Student: What surface does this nanobody cover?

Tutor: It covers a helix face and neighbouring loops on a bacterial response regulatory domain-containing protein, a hydrophobic patch edged with charges. Every structure and outcome here is a model's prediction, not a laboratory measurement.

Student: The target is: MSAPTILVTDDDEAIREVVQMTLEIIAGWSVLTAASGAEAVEVARAHQPDAVLMDMMMPGMNGLEATAALAADETTRHIPVVLLTAKAQVDDAPGVRGVIAKPFAARELPAQMAELLGWPAP

The starting nanobody, numbered sequentially like the target, is: QVQLVESGGGLVQPGGSLRLSCAASGRGFDKYVINWVRQPPGKGLEWVSGISRKVGLTVYADSVEGRFTIIRDNDKKMVYLQMTSLKTEDTAVYYCAKDKGFLFFRGLNFTSEGQGTQVTVSS

In silico complex, binder last:
Amino acid sequence: MSAPTILVTDDDEAIREVVQMTLEIIAGWSVLTAASGAEAVEVARAHQPDAVLMDMMMPGMNGLEATAALAADETTRHIPVVLLTAKAQVDDAPGVRGVIAKPFAARELPAQMAELLGWPAP
Amino acid sequence: QVQLVESGGGLVQPGGSLRLSCAASGRGFDKYVINWVRQPPGKGLEWVSGISRKVGLTVYADSVEGRFTIIRDNDKKMVYLQMTSLKTEDTAVYYCAKDKGFLFFRGLNFTSEGQGTQVTVSS
Repeated sequence: MSAPTILVTDDDEAIREVVQMTLEIIAGWSVLTAASGAEAVEVARAHQPDAVLMDMMMPGMNGLEATAALAADETTRHIPVVLLTAKAQVDDAPGVRGVIAKPFAARELPAQMAELLGWPAP
Repeated sequence: QVQLVESGGGLVQPGGSLRLSCAASGRGFDKYVINWVRQPPGKGLEWVSGISRKVGLTVYADSVEGRFTIIRDNDKKMVYLQMTSLKTEDTAVYYCAKDKGFLFFRGLNFTSEGQGTQVTVSS
């Protein structure tokens, strides 16, 4: 069984770098990255990741808008989204599987994602 | 240019707690990852922890994981290092350092702008 592919979306390049390395090394997952919500939608359509880790606060298309765009498209609506947010409440948004609160510790991220996604513990 | 000044060090017993402060002045604080590095007596620099530009990602050295917490308040231009369960091995001068990324991954080539703050953990 091949490793799942995660699309990591955050406008902060330092965050993308650390998260990618953490998921690849600790979890053995494959990682794609996007620097904006609009890019995340394009990459998700083209590459069909198994899940998206989506930052909420991004310039332009924010994380909720990007998630809504994914949910509206027949080709991506099946892809679960885990949101990264400082806010505790993101209720009943289509496509949102769960929320990880900011600040988050890099080491804990793979286990948090697996639990929210219903995946085996890495 | 942003300047960083450390404070909050002191003498504590093993098992104790202490909170270090890193106060920023000038422009551009929000453009940097803030890192804590330390220099134990007679040794080289050792990276401790870092926090991304906006309140987001925290990273810790294995030796402090679970005991130290890095906190950032961009409105007040402050970064803190909350230390608990202190050990004699934590004795060092602590510096906060700015970089575009986390210094663990980029190497410890930084210029300290402050004099650091001394933490001494001793019985």

What happens with phenylalanine in place of the binder's Ser52?

Tutor: Predicted affinity is far lower. Serine rests against target Ile15, and the variant has no reliable placement, perhaps because the ring lacks room.

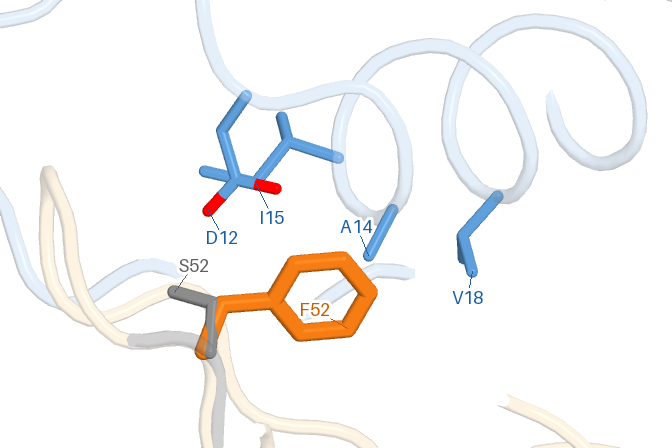
Phenylalanine (orange) in place of Ser52 (gray), overlaid on the earlier pose, with target Asp12, Ala14, Ile15 and Val18 in blue. Dashes in these pictures mark polar contacts in a single prediction; the text follows the consensus of the predictions, so the two can differ.

Student: And asparagine in place of Val55?

Tutor: That variant is much less likely to bind, by the model. Valine lies against target Pro103, while asparagine leaves the docking too uncertain to show what replaces that contact.

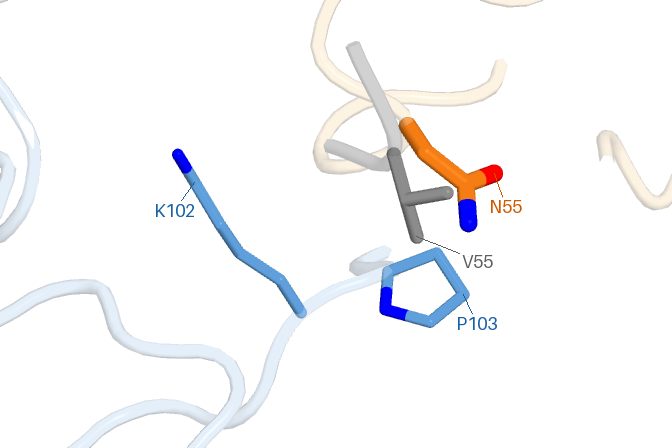
Asparagine in place of Val55, overlaid on the earlier pose, with target Lys102 and Pro103.

Student: Asparagine in place of Val59?

Tutor: Predicted affinity falls sharply. Valine only grazes target Val18 and Ala106, yet the variant finds no convincing fit. A polar amide may suit those hydrophobic neighbours poorly.

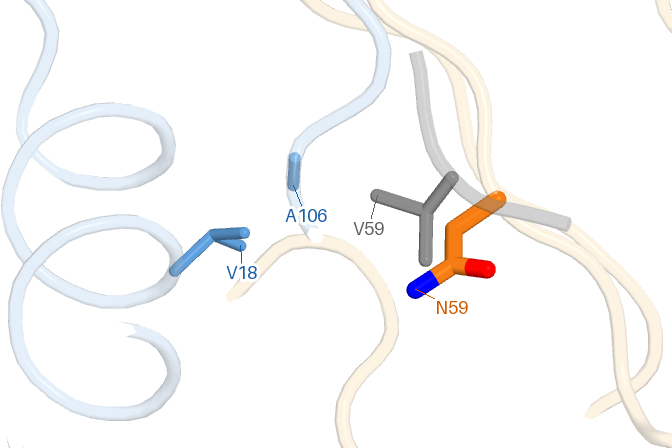
Asparagine in place of Val59, with target Val18 and Ala106.

Student: What about alanine in place of Gly56?

Tutor: By the model, binding is far less likely. Glycine's backbone hydrogen-bonds to that of target Phe104. With alanine no dependable arrangement emerges, and the contacts don't say why.

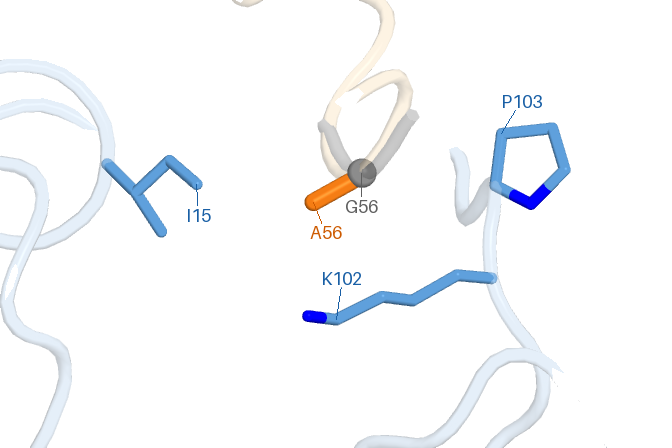
Alanine in place of Gly56, with target Ile15, Lys102 and Pro103.

Student: Tryptophan in place of Thr58?

Tutor: It gives much lower predicted affinity. Threonine pairs its backbone with target Phe104 and Ala106. The variant cannot be placed with confidence, possibly because the bulky ring obstructs that pairing.

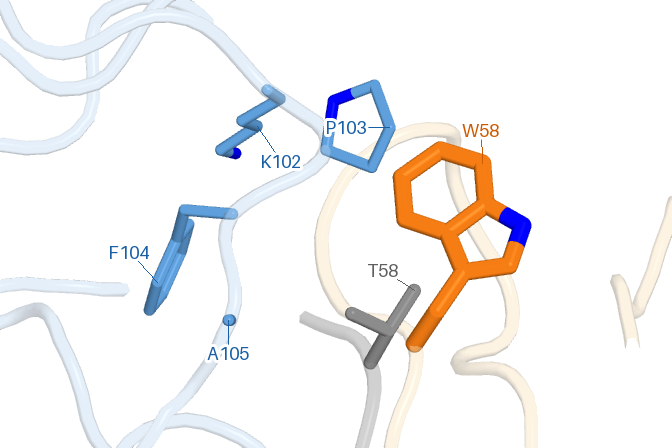
Tryptophan in place of Thr58, with target Lys102 through Ala105.

Student: Suppose tryptophan goes in place of both Gly56 and Val59?

Tutor: The pair is far less likely to bind, by the model. The backbone bond to target Phe104 and the light contacts with Val18 and Ala106 give way to an uncertain docking. Neither mutation can be blamed alone.

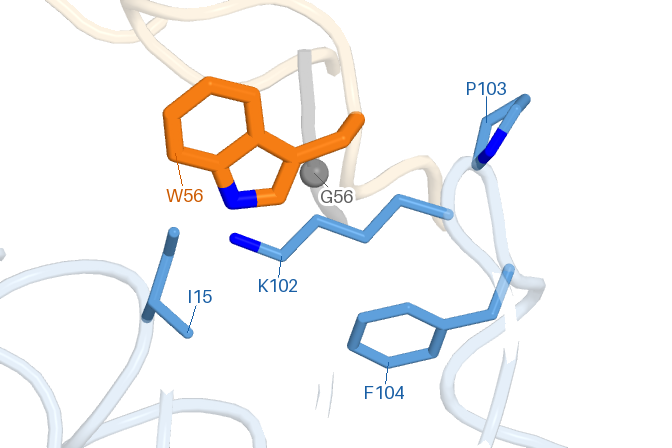
Tryptophan in place of Gly56, with target Ile15 and Lys102 through Phe104.

Student: Aspartate in place of Gly56, with leucine in place of Thr58?

Tutor: Predicted affinity is far higher, and this becomes the incumbent, the design carried forward. Aspartate keeps the backbone bond to target Phe104, touches Ile15 and forms a salt bridge with Lys102. Leucine retains backbone pairing with target Phe104, though not Ala106. Binder Glu65 also loses its closeness to the like-charged target Glu108. The new bridge plausibly helps, but the mutations come together.

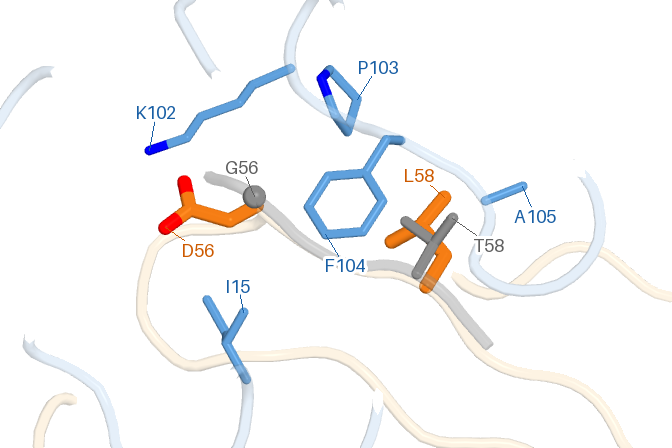
Aspartate in place of Gly56 and leucine in place of Thr58, with target Ile15 and Lys102 through Ala105.

Student: Then glutamine in place of Asp56?

Tutor: Predicted affinity is lower than the incumbent's. Glutamine preserves the packing and backbone bond but cannot form a salt bridge with target Lys102, suggesting that the charge itself matters.

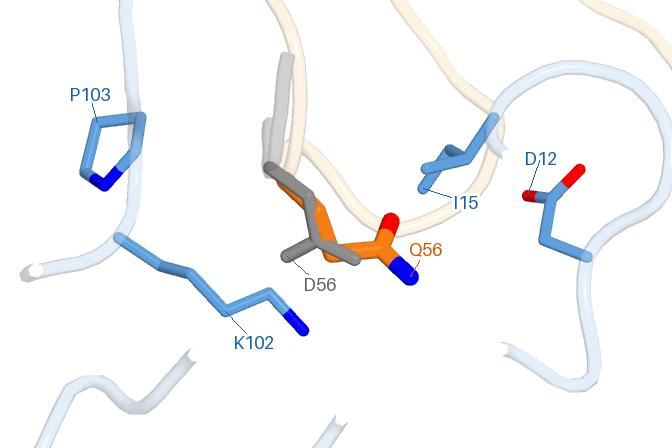
Glutamine in place of Asp56, with target Asp12, Ile15, Lys102 and Pro103.

Student: How does leucine in place of Phe105 fare?

Tutor: It is more likely to bind, by the model, and takes over as incumbent. Leucine keeps the ring's contacts with target Val18 and Met21 and adds Glu17. The binder's own Phe104 now meets target Val18 and Met21, and binder Arg106 bridges to target Glu13. The smaller side chain may let this loop settle against the helix.

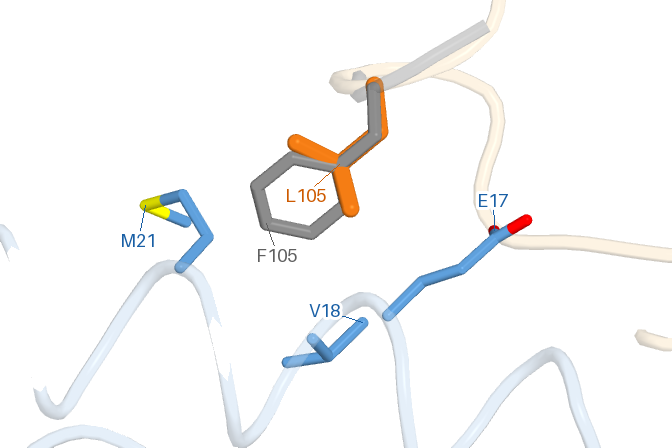
Leucine in place of Phe105, with target Glu17, Val18 and Met21.

Student: Leucine in place of Arg106?

Tutor: That lowers predicted affinity. Arginine forms salt bridges with target Glu13 and Glu17, whereas leucine makes no lasting contact, probably having little to offer this acidic edge.

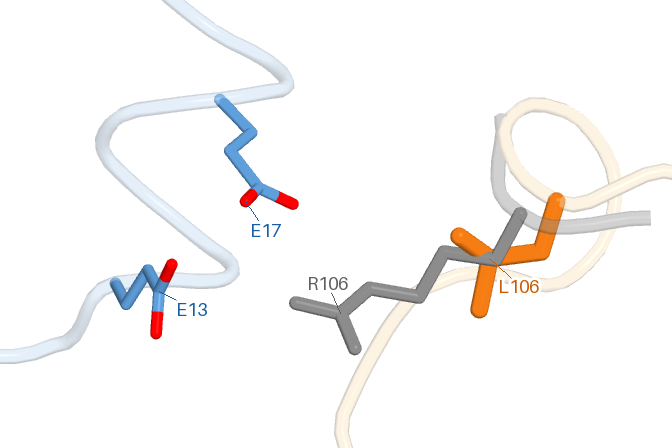
Leucine in place of Arg106, with target Glu13 and Glu17.

Student: And leucine in place of Asp56?

Tutor: Binding becomes much less likely, by the model. Packing and the backbone bond survive, but the bridge to target Lys102 goes, as does binder Arg106's to Glu13. Gains elsewhere, including a bridge from binder Lys54 to target Asp11, don't compensate. Like glutamine, leucine points to the value of an acid here.

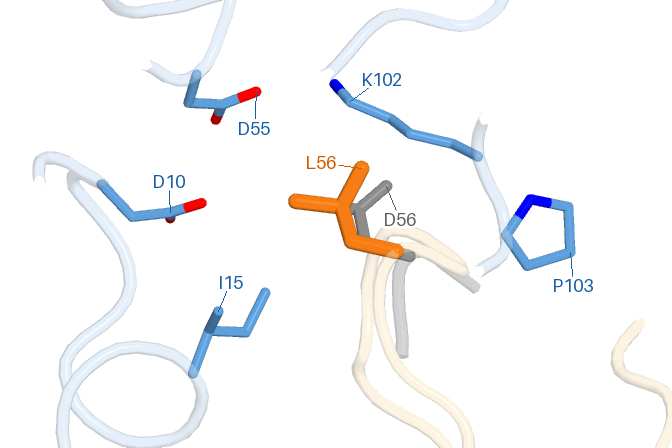
Leucine in place of Asp56, with target Asp10, Ile15, Asp55, Lys102 and Pro103.

Student: Glycine in place of Val55?

Tutor: Predicted affinity is higher, making this the incumbent. Valine by now only brushes target Pro103, and so does glycine. Nearby, binder Leu58 gains a backbone bond to target Ala106, and binder Val59 settles against that alanine, although Asp56 leaves target Ile15 and Arg106 leaves target Glu13. Glycine's flexibility may help the backbones align.

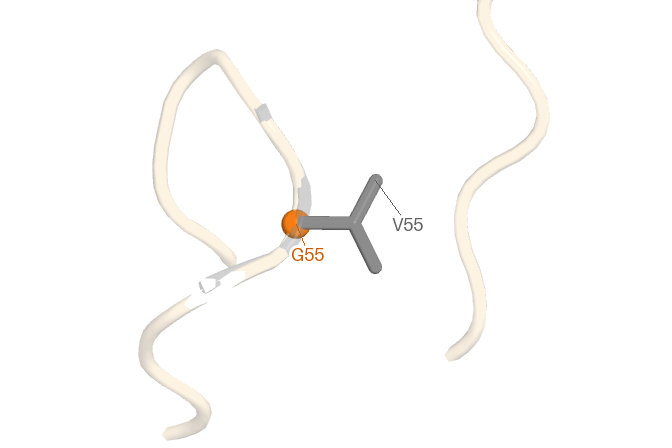
Glycine in place of Val55, with no target residue near enough to draw.

Student: What about arginine in place of Leu58?

Tutor: This variant is less likely to bind, by the model. Leucine lies on target Pro103 and pairs with the backbone at Phe104 and Ala106. Arginine merely skims Pro103 and Phe104, and binder Val59 loses its packing. A long, charged side chain seems to unsettle this stretch.

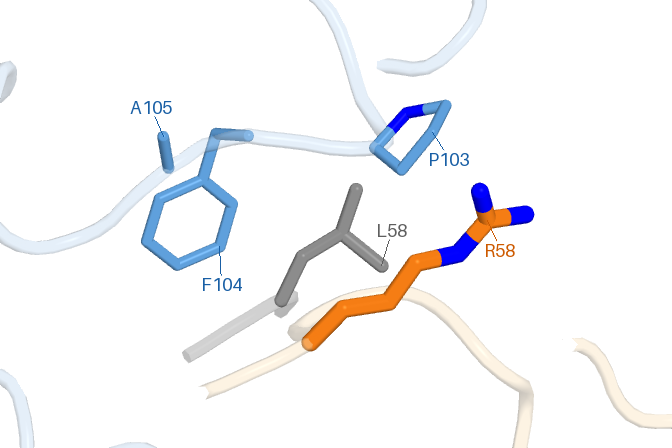
Arginine in place of Leu58, with target Pro103, Phe104 and Ala105.

Student: Serine in place of Arg53, plus lysine in place of Arg106?

Tutor: Predicted affinity is about unchanged, so the incumbent stays. The arginines' bridges to target Asp12 and Glu17 disappear: serine hardly reaches Asp12, and lysine has no consistent partner. Binder Leu105 also loses target Val18. The contacts don't explain why this costs so little.

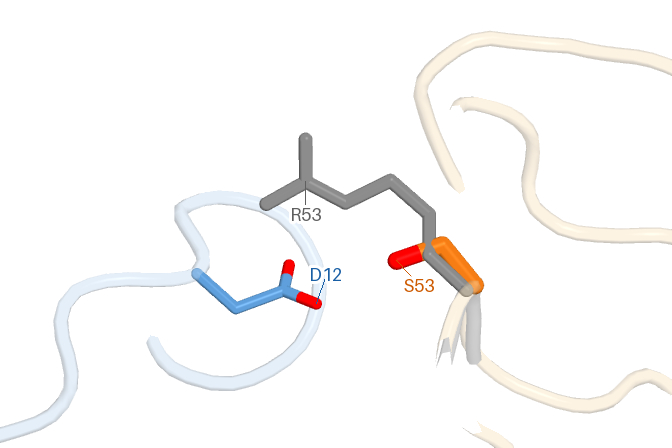
Serine in place of Arg53, with target Asp12.

Student: Leucine in place of Phe102?

Tutor: Predicted affinity drops steeply. The ring spans target Ala14 and Val18, while leucine reaches only Val18. Binder Phe104 also loses target Val18, and binder Val59 loses target Ala106, so the broad ring may brace the wider interface.

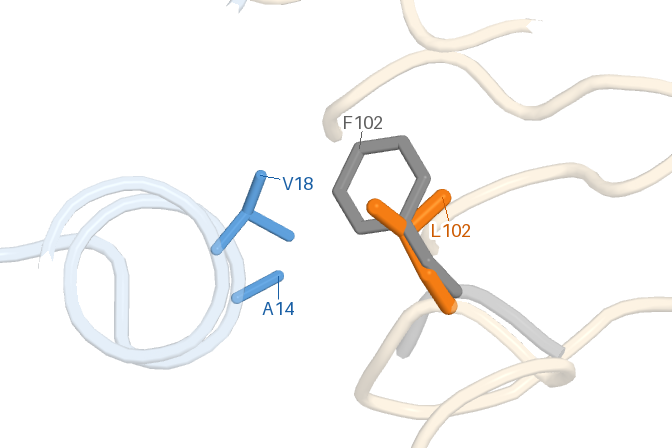
Leucine in place of Phe102, with target Ala14 and Val18.

Student: Which design comes out best overall?

Tutor: The one with glycine in place of Val55, aspartate in place of Gly56, leucine in place of Thr58 and leucine in place of Phe105. Its modelled interface is confident, and its predicted affinity is far higher than the starting design's.

Its sequence is: QVQLVESGGGLVQPGGSLRLSCAASGRGFDKYVINWVRQPPGKGLEWVSGISRKGDLLVYADSVEGRFTIIRDNDKKMVYLQMTSLKTEDTAVYYCAKDKGFLFLRGLNFTSEGQGTQVTVSS

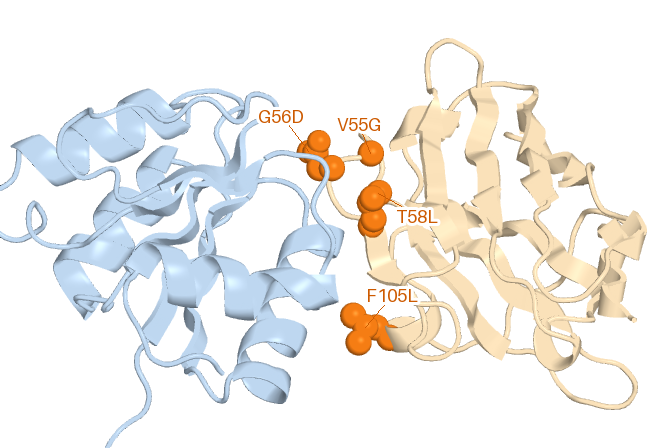
The whole final complex, target pale blue and binder pale orange, with side chains that differ from the start as orange spheres.

Student: So what does this target want from a binder?

Tutor: The predictions favor backbone pairing with target Phe104 and Ala106 through binder positions 56 and 58, with aspartate at 56 facing target Lys102. Around it they favor glycine at 55 and hydrophobic side chains at 57 to 59, though Leu57 itself is never varied. Against the target helix, they favor the binder's aromatic Phe102 and the smaller Leu105, with binder Phe104 packing alongside.

At the rim, binder Asp62 and Glu65 bridge to target Arg107, though their worth is untested. Arginine beats leucine at binder position 106, but its bridge and Arg53's appear dispensable when lysine and serine stand in together.

In the binder, the predictions argue against large rings at 52 and 58, asparagine at 55 or 59, arginine at 58, leucine at 102, and giving up the negative charge at 56.